Halobacterial output domain protein from Halopelagius: what an antibody Fv needs at this site

The target is a halobacterial output domain-containing protein from Halopelagius, a salt-loving archaeon, and the sequence shown may be one domain of it. The binder is an antibody Fv, a heavy chain variable domain (HC) paired with a light chain variable domain (LC). Structures and binding results alike are computed from predictions of the interface, and none of them has been measured.

Target: MNSPNENSNYRPSVAVVEHVAEHLDSDPLALKPLSNAIDPDVLDTFAETGSVAPDSELRFSYLGCDVVVFGDGRVQLSQADDAGDSSDRDE

Starting design: VH: EVQLVESGGGLVQPGGSLRLSCAASGYTISSNYMNWVRQAPGKGLEWVGDITPLTGKANYNQNFKDRFTISRDKSKNTAYLQMNSLRAEDTAVYYCARGSDSNSPYYAFDYWGQGTLVTVSS VL: DIQMTQSPSSLSASVGDRVTITCRASESITRGKLKFLNWFQQKPGKAPKLLIYSASYLQSGVPSRFSGSGSGTDFTLTISSLQPEDFATYYCHQALILPWAFGQGTKVEIK

Predicted starting complex, target first:
């Protein structure tokens, strides 16, 4: 018996803010807006049940954190990479 | 000044349809979630559904089983609740309520309209 | 779905009284530091008005006699010194998991 509203409606955008706030030991209501890094509606749509394969990844940077959101809605913070990339073109 | 004004309520027979409007002023309707909440006479509050700010996707309380449709018209800064196959149990005051913007990690309904009464006579 | 239960369903109080209303969720509505619980006030014939969001944050324009506390499944709205304009029905609301759910309300009446 599934309960589609209970878990499928917890927004990954909210989970990202919570994870980053916990990592930074900060008040989540005081963080700079997630929309500065990624559109929260796009993020939540990506992780909707059935939208993409469960292991599909959406990656972005937010407040110095390298964020990964999976197609099944899991959120992970990976170690932030250096911002100084000296080889910035593939050409 | 943010204001929300509902209209379109009235008396309707069972099986009938009504479209409610929620005209917003003082902000751009597509910057926030918009919610519909109803209250049957003498009863508590029941969430009907919402519409998302960016994509305009609607989410619904399952109790309405596809009888209700939420939409908006950005050019008129107005949200709509289309109600079909109305039943006596749908008699209520219907409110629109502004939800959080896309930047907020919480959902709260900070501005409400005055409500519009829908009466479905048996 | 998350069920929200308020206590008491009604109470009678005098101007100046301290009033406490409780709200219980059927499962935790806290995630990290975020608390997905709001409080609304509704007077007869009027729309609800947001009082407190995220369990303890006072909405702009709401008097400081209102306060909220709690976490997990148990939350409290307190009115430290009841005023004549505070006689109303109060609703809690969970904002973690769709569908959004309200408590059944607590009516605060003049004694």
């Amino acid at each position: 018996m599934n309960s589609p509203n209970e878990n499928s409606n917890y927004r990954p955008s909210v989970a990202v803010v919570e994870h980053v706030a916990e990592h930074l030991d900060s008040d989540p209501l005081a963080l700079k807006p997630l929309s500065n890094a990624i559109d929260p509606d796009v993020l939540d749509t990506f992780a909707e049940t059935g939208s993409v394969a469960p292991d599909s990844e959406l990656r972005f940077s937010y407040l110095g954190c390298d964020v990964v959101v999976f197609g099944d809605g899991r959120v992970q913070l990976s170690q932030a990479d250096d911002a100084g990339d000296s080889s910035d073109r593939d050409e | 000044e943010v204001q929300l004004v509902e209209s379109g309520g009235g008396l309707v027979q069972p099986g009938g349809s009504l479209r409610l409007s929620c005209a917003a002023s003082g902000y751009t309707i597509s910057s926030n979630y918009m919610n519909w909440v109803r209250q049957a006479p003498g009863k508590g509050l029941e969430w009907v559904g919402d519409i998302t700010p960016l994509t305009g996707k609607a989410n619904y309380n399952q109790n309405f089983k596809d009888r209700f449709t939420i939409s908006r018209d950005k050019s008129k800064n107005t949200a709509y609740l289309q109600m079909n196959s109305l039943r006596a149990e749908d008699t209520a005051v219907y409110y629109c309520a502004r939800g959080s913007d896309s930047n907020s990690p919480y959902y709260a309904f900070d501005y409400w309209g005055q409500g519009t009464l829908v009466t479905v006579s048996s | 779905d998350i069920q929200m239960t308020q206590s008491p369903s009604s109470l009678s109080a005098s101007v100046g009284d301290r009033v406490t209303i409780t709200c219980r969720a059927s499962e935790s509505i806290t995630r990290g530091k975020l608390k997905f619980l709001n409080w609304f006030q509704q007077k007869p014939g009027k729309a609800p008005k947001l009082l407190i969001y995220s369990a303890s944050y006072l909405q702009s324009g709401v008097p400081s006699r209102f306060s909220g506390s709690g976490s997990g499944t148990d939350f409290t709205l307190t009115i430290s010194s009841l005023q004549p304009e505070d006689f109303a029905t109060y609703y809690c609301h969970q904002a973690l998991i769709l569908p959004w759910a309200f408590g059944q309300g607590t009516k605060v009446e003049i004694k």

Residues are numbered sequentially along each chain as shown. HC or LC marks a binder residue, and a residue with neither belongs to the target. The site combines a greasy patch (Val14, Val17, Pro28, Leu29), a loop with Asn9, Tyr10 and Arg11, and many acids, among them Glu18, Asp25, Asp27, Asp39, Asp41 and Glu48. In the starting model the heavy chain loops lie over Asp41, Ser35 and Leu29, while the light chain covers Tyr10, Glu18, Asp25 and Pro28. Each mutant below is compared with the working design, meaning the best one so far.

The first mutant has three replacements in LC CDR1: glycine 32 to aspartate, lysine 33 to arginine and phenylalanine 36 to tryptophan. Gly32 only grazes Glu18, Lys33 forms a salt bridge with Asp25 and bonds to the backbone of Ser26, and Phe36 rests on Val14. Shown here is a binder that is predicted to underperform the working design, which stays unchanged. The model no longer settles on a clear binding arrangement. Aspartate 32 probably hurts by adding negative charge near Glu18, but the three replacements cannot be separated.

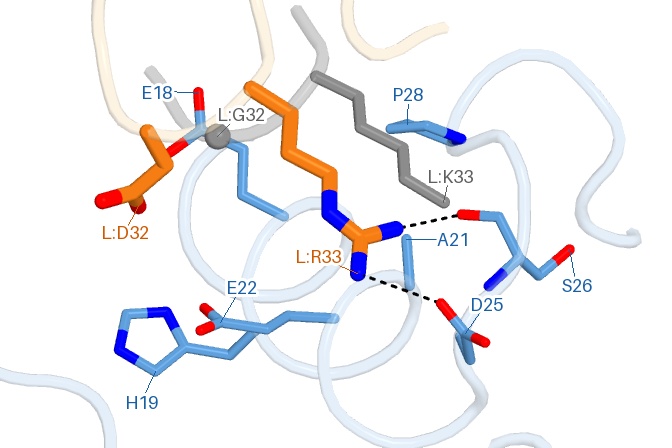
Close-up of LC lysine 33 to arginine and glycine 32 to aspartate, with target residues including Glu18, Asp25, Ser26 and Pro28; old side chains are gray, new ones orange and the target's blue. Only one of the repeated predictions is pictured each time, with dashes for its possible hydrogen bonds; the text counts only contacts that most of the models share.

The second mutant pairs HC leucine 54 to serine, in CDR2, with HC proline 105 to valine, in CDR3. Leu54 lies against Asp41 and Val42 and bonds to Asp41 through its backbone; Pro105 sits on Val17 and Leu29. Relative to the working design, the pair makes the predicted interaction stronger, and both are carried forward. The whole pose shifts. Ser54 now hydrogen-bonds to Asp39, Val105 covers Ser13, Val14 and Val17 with a backbone bond to Arg11, and HC Tyr33 trades its bond to Arg11 for one to Asp41. A small polar serine plausibly suits the acidic patch better than leucine, though neither replacement is tested alone.

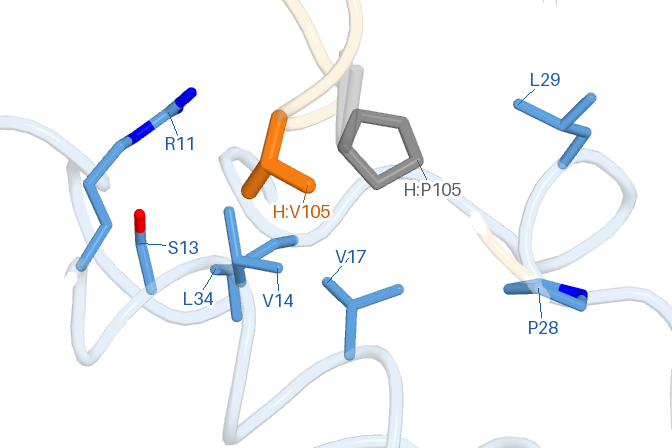
Close-up of HC proline 105 to valine, with target residues including Arg11, Val14, Val17 and Leu29.

Next come LC leucine 34 to glutamine, in CDR1, and LC tyrosine 53 to phenylalanine, in the framework. Leu34 nestles against Pro28 and Leu29, and Tyr53 also touches Leu29. The binder with both replacements is predicted to fall far behind the working design, so neither is kept. No clear arrangement survives in the model. Polar glutamine is likely a poor match for the greasy Pro28 and Leu29, while the tyrosine change removes only a hydroxyl.

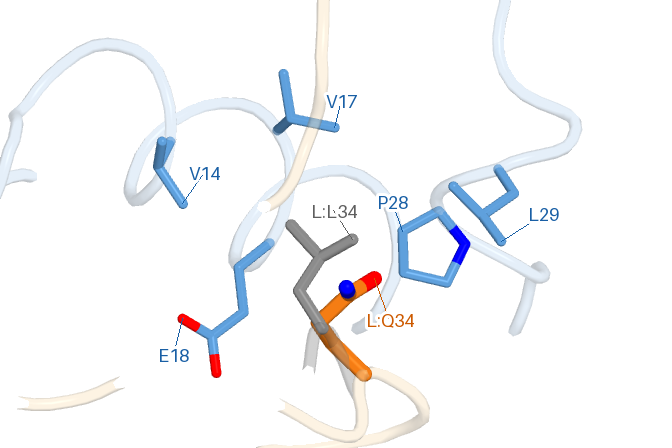
Close-up of LC leucine 34 to glutamine, with target residues including Val17, Glu18, Pro28 and Leu29.

Another mutant combines HC threonine 52 to histidine (CDR2) with two LC CDR1 replacements, arginine 31 to histidine and leucine 34 to valine. Thr52 scarcely meets Asp41, Arg31 lies along Val14, and Leu34 covers Pro28 and Leu29. The affinity flag for this mutant is down, with a large predicted loss, and the working design stands. The model again finds no dependable pose. Valine's shorter side chain may fill the greasy patch less well, but the trial does not say which replacement costs most.

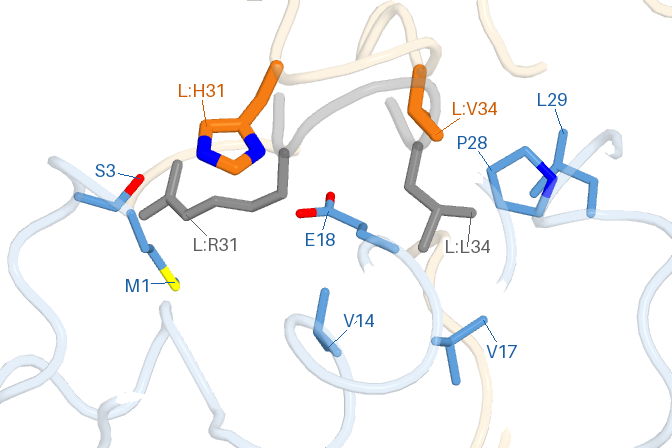
Close-up of LC arginine 31 to histidine and leucine 34 to valine, with target residues including Val14, Glu18, Pro28 and Leu29.

The following mutant carries HC tyrosine 33 to leucine (CDR1), LC tyrosine 57 to tryptophan (CDR2) and LC leucine 96 to isoleucine (CDR3). Tyr33 hydrogen-bonds to Asp41, Tyr57 bonds to Asp27 and rests on Leu29, and Leu96 bonds to Arg11 through its backbone. Predicted binding is what is examined here, and the result is a large loss relative to the working design, which is retained. The pose is no longer well defined. Leucine cannot replace tyrosine's hydrogen bond to Asp41, which may be part of the cause.

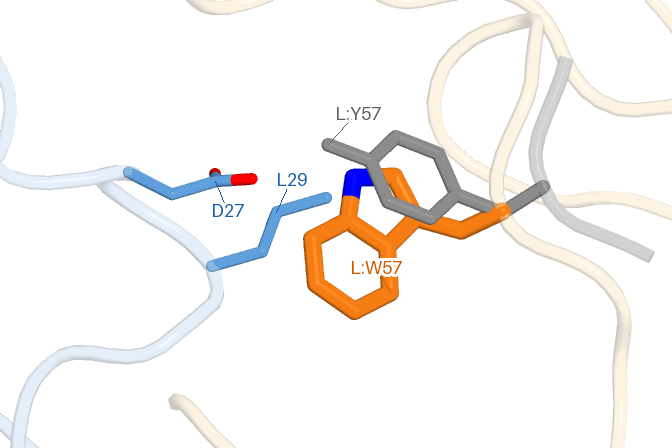
Close-up of LC tyrosine 57 to tryptophan, with target residues Asp27 and Leu29.

Now HC threonine 52 becomes glycine and HC serine 104, in CDR3, becomes aspartate. Thr52 has only slight contact with Asp41, and Ser104 has no steady partner. Shown here is a binder that is predicted to outperform the working design, and both replacements are kept. Asp104 bonds to Ser35 and its backbone and also touches Pro40, while HC Ser54 gains a backbone bond to Asp41. HC Asn103 gives up its contacts with Ser35. The new polar contacts at Ser35 are a likely source of the gain, though glycine 52 may contribute.

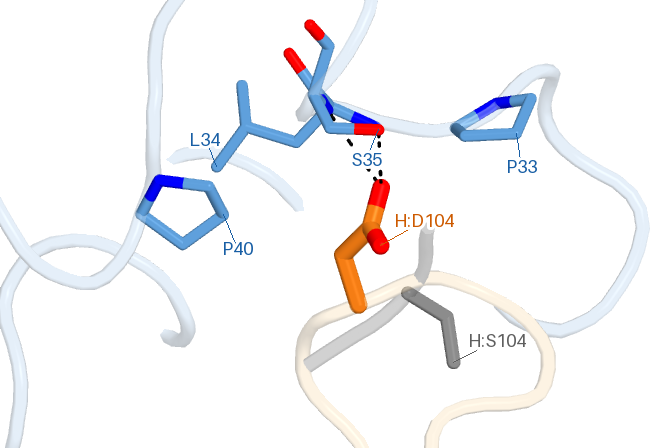
Close-up of HC serine 104 to aspartate, with target residues Pro33, Leu34, Ser35 and Pro40.

A further mutant has LC leucine 34 to asparagine and LC isoleucine 97 to histidine, the latter in CDR3. Leu34 still covers Pro28 and Leu29, and Ile97 lies on Asn9. Relative to the working design, the two replacements make the predicted interaction much weaker, and they are dropped. The modelled interface loses its definition. Asparagine is shorter and more polar than leucine, an apparent mismatch with the greasy surface, although histidine 97 could share the blame.

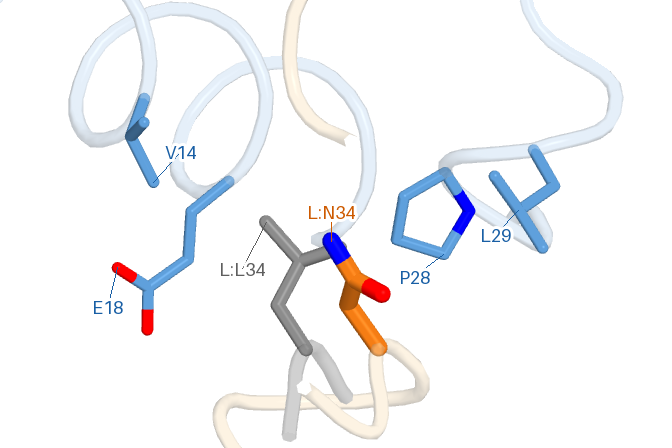
Close-up of LC leucine 34 to asparagine, with target residues Val14, Glu18, Pro28 and Leu29.

A single replacement follows: LC alanine 95 to glutamate, in CDR3. Ala95 just reaches Arg11. The binder with this replacement is predicted to outbind the working design, and glutamate is carried forward. Its contact with Arg11 remains marginal, and HC Val105 even loses its touch on Val14, so the contacts do not show a clear cause. Opposite charges attracting at longer range is one possible reason.

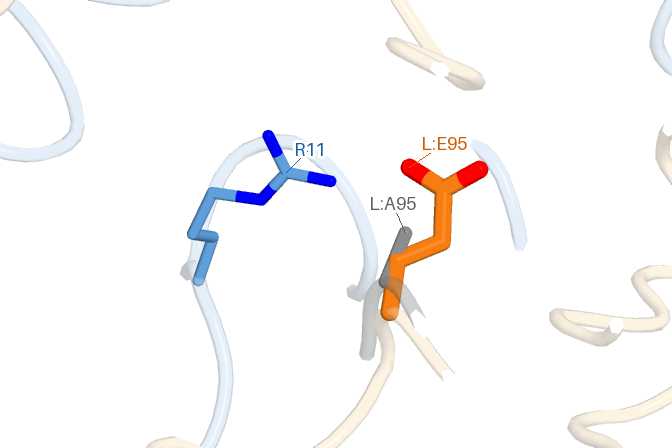
Close-up of LC alanine 95 to glutamate, with target residue Arg11.

Two CDR3 positions change together in the next mutant: HC valine 105 to methionine and LC glutamate 95 to glutamine. Val105 rests on Val17, and Glu95 lies near Arg11 with little direct contact. The computed affinity flag is down by a large margin, and the working design is kept. Met105 still covers Val17, but Gln95 has no steady contact, and HC Asp104 loses its bonds to Ser35 and to the backbone of Leu34. Losing those polar contacts fits the result, but which replacement causes it is unresolved.

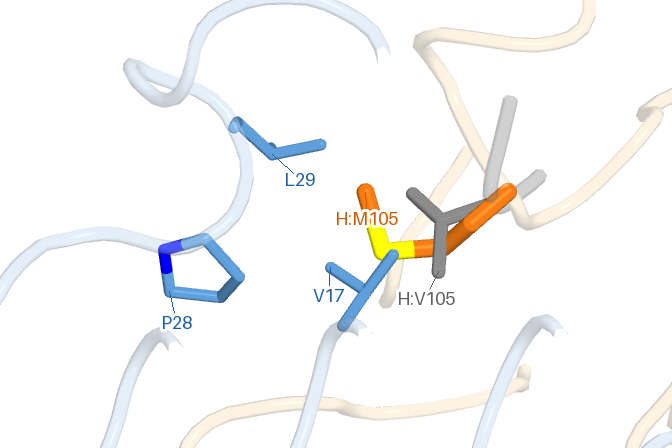
Close-up of HC valine 105 to methionine, with target residues Val17, Pro28 and Leu29.

The next pair is HC aspartate 104 to serine and LC tyrosine 57 to lysine. Asp104 bonds to Ser35 and to the backbones of Leu34 and Ser35, and Tyr57 sits on Leu29. Predicted binding is examined again, and the result is parity with the working design, which is not replaced. Ser104 keeps the bonds to Ser35 and its backbone, Lys57 still covers Leu29, and LC Arg31 gains a salt bridge with Glu18. Serine is small and polar too, which may be why so little is lost.

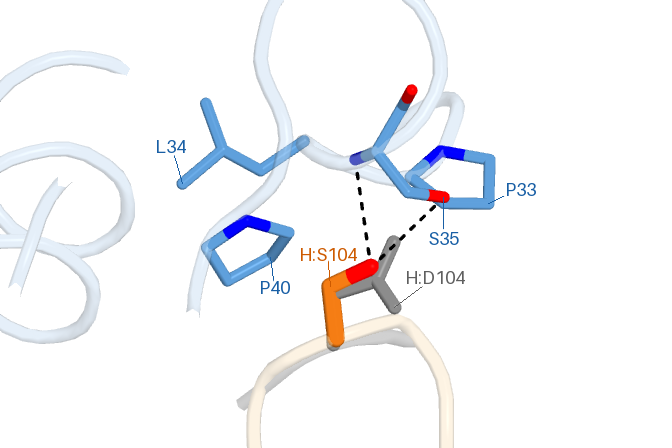
Close-up of HC aspartate 104 to serine, with target residues Pro33, Leu34, Ser35 and Pro40.

LC lysine 33 to arginine is now tried alone. In the working design Lys33 touches only Pro28. Shown here is a binder that is predicted to match the working design, so lysine stays for now. Arg33 keeps Pro28 and adds a salt bridge with Asp25 and a bond to the backbone of Ser26. Both side chains are positively charged, which may explain why the extra contacts bring no predicted gain.

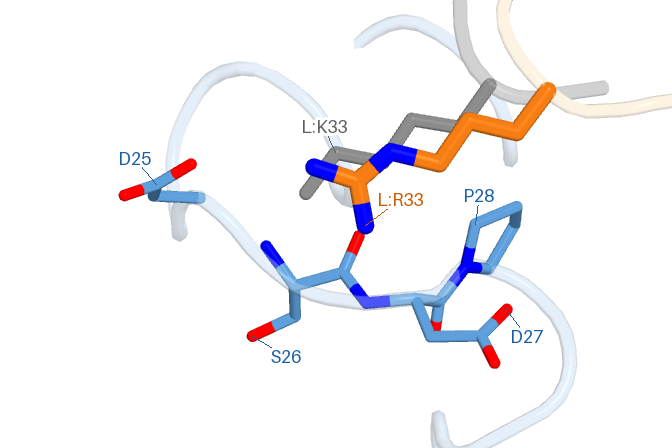
Close-up of LC lysine 33 to arginine, with target residues Asp25, Ser26, Asp27 and Pro28.

LC leucine 34 to phenylalanine is also tested by itself. Leu34 at this stage lies on Glu18 and Pro28. Relative to the working design, the replacement makes the predicted interaction weaker, and leucine is retained. Phe34 touches Val17 as well as Glu18 and Pro28, and LC Leu98 gains contact with Asn9, so the contacts do not explain the loss. The larger aromatic ring may simply fit less comfortably.

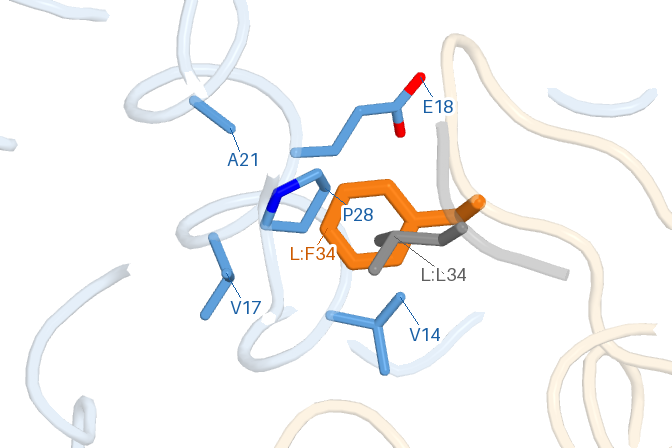
Close-up of LC leucine 34 to phenylalanine, with target residues including Val17, Glu18 and Pro28.

Another light chain pair is arginine 31 to histidine with glutamate 95 to valine. Arg31 lies on Tyr10, and Glu95 is close to Arg11. The binder with both is predicted to underperform the working design, and neither is adopted. His31 reaches Tyr10 and Glu18, Val95 forms a backbone bond to Arg11, and HC Tyr33 regains its bond to Asp41. More contacts thus accompany a worse result; losing glutamate's charge near Arg11 may matter.

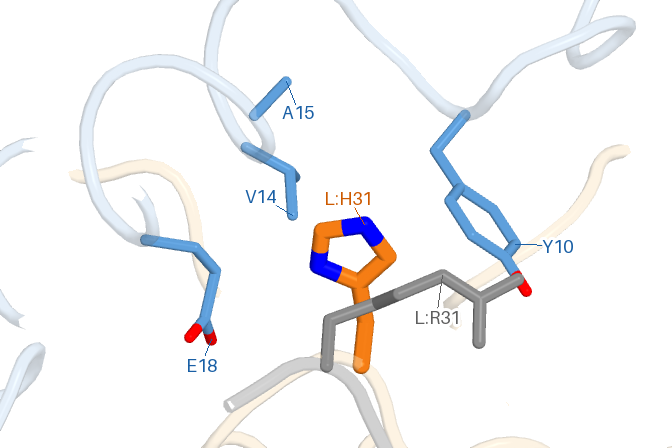
Close-up of LC arginine 31 to histidine, with target residues Tyr10, Val14, Ala15 and Glu18.

LC tryptophan 100 to tyrosine, in CDR3, is a single replacement at the edge of the site, where Trp100 brushes Arg11. The computed affinity flag is flat, and tryptophan remains. Tyr100 meets Arg11 just as lightly, while HC Asn103 loses a bond to the backbone of Pro28. Such slight contact before and after suggests that little depends on this side chain.

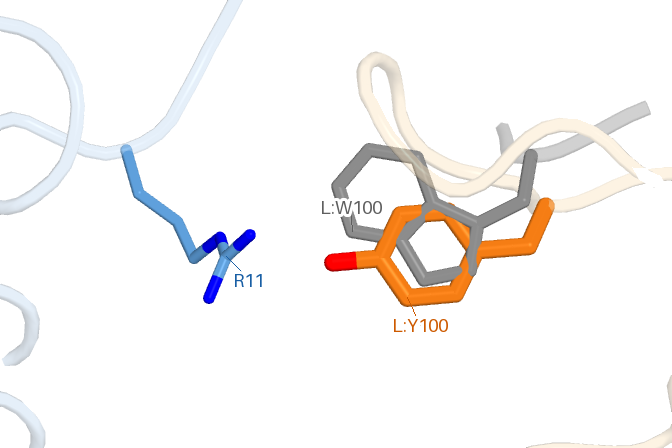
Close-up of LC tryptophan 100 to tyrosine, with target residue Arg11.

HC threonine 55 to methionine, in CDR2, is likewise made alone. Thr55 bonds to Asp41 through both side chain and backbone, and it touches Val42 and Thr45. Predicted binding is the question, and the answer is a large loss relative to the working design, which keeps its threonine. No trustworthy pose remains. Methionine cannot supply the side-chain hydrogen bond to Asp41, a likely reason for the drop.

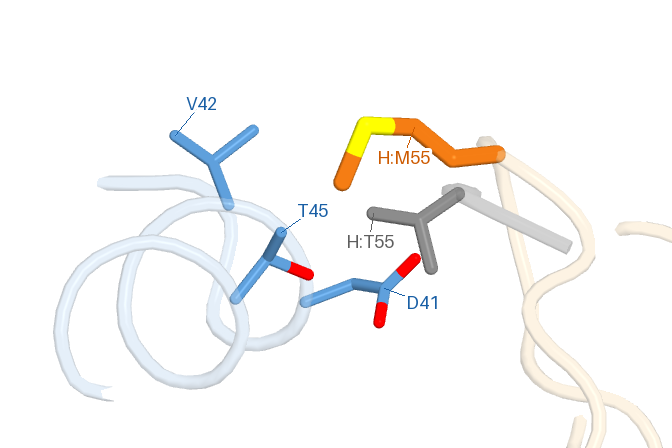
Close-up of HC threonine 55 to methionine, with target residues Asp41, Val42 and Thr45.

This mutant joins HC aspartate 104 to serine, HC tyrosine 106 to valine (CDR3) and LC lysine 33 to arginine. Asp104 holds Ser35 and the backbone of Leu34, Tyr106 lies on Leu29, and Lys33 touches Pro28. Shown here is a binder that is predicted to outperform the working design, and all three are adopted. Ser104 keeps its bonds to Ser35, Arg33 pairs with Asp25 and bonds to the backbone of Ser26, and LC Leu34 gains Leu29 even as Val106 barely reaches it. The smaller valine may make room there, but its effect is not isolated.

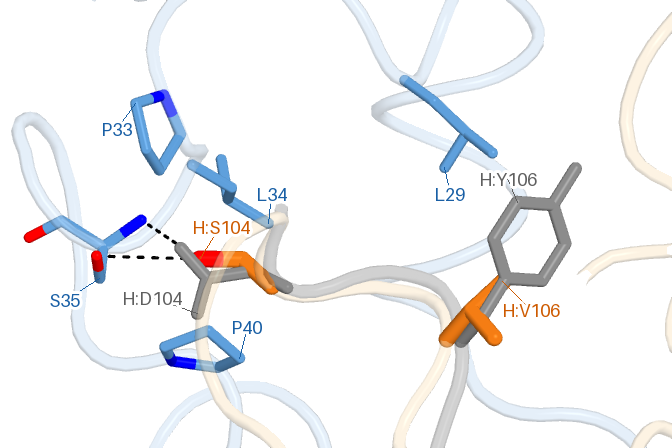
Close-up of HC aspartate 104 to serine and tyrosine 106 to valine, with target residues Leu29, Pro33, Leu34, Ser35 and Pro40.

That mutant is the overall best, predicted to bind far better than the starting design. It differs from the start by HC Gly52, Ser54, Val105 and Val106 and LC Arg33 and Glu95; HC position 104 has returned to its original serine.

Final design: VH: EVQLVESGGGLVQPGGSLRLSCAASGYTISSNYMNWVRQAPGKGLEWVGDIGPSTGKANYNQNFKDRFTISRDKSKNTAYLQMNSLRAEDTAVYYCARGSDSNSVVYAFDYWGQGTLVTVSS VL: DIQMTQSPSSLSASVGDRVTITCRASESITRGRLKFLNWFQQKPGKAPKLLIYSASYLQSGVPSRFSGSGSGTDFTLTISSLQPEDFATYYCHQELILPWAFGQGTKVEIK

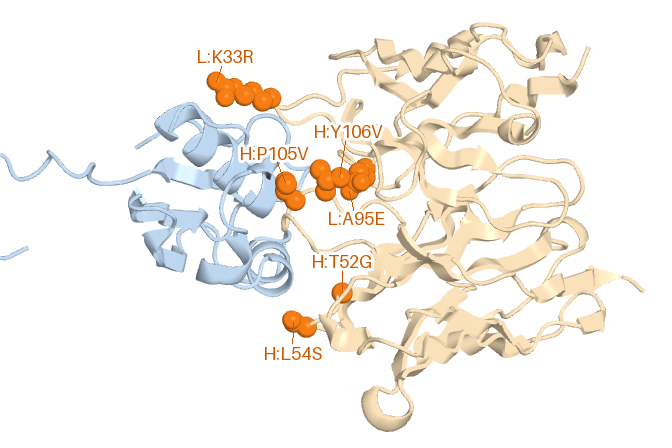
The whole final complex, with the target in pale blue, the binder in pale orange and the side chains that differ from the start as orange spheres.

What the predictions favor here is a greasy center ringed by matched polar and charged groups. LC 34 wants leucine: phenylalanine loses on its own, and glutamine, asparagine and valine all lose in company. HC 55 wants threonine, whose bond to Asp41 methionine cannot copy. HC 104 wants a small polar side chain that holds Ser35, and either serine or aspartate serves. HC 54 seems to suit serine beside Asp39 and Asp41, and HC 105 seems to suit valine against Val17, although both arrive together and methionine 105 is tested only alongside another change.

Charge should oppose the target's. Arginine or lysine works at LC 33 near Asp25, and LC Arg31 and HC Lys57 form salt bridges with Glu18 and Glu48 in the final model. Glutamate at LC 95, near Arg11, is a predicted gain on its own, while glutamine and valine there appear only in losing pairs. LC 57 and LC 100 look more tolerant, the first accepting lysine in a paired test and the second tyrosine. The things to avoid are polar or oversized side chains at LC 34, loss of the hydroxyl at HC 55 and, more tentatively, added negative charge near Glu18. Contact lists alone are an uncertain guide, since some mutants gain contacts without any predicted gain in binding.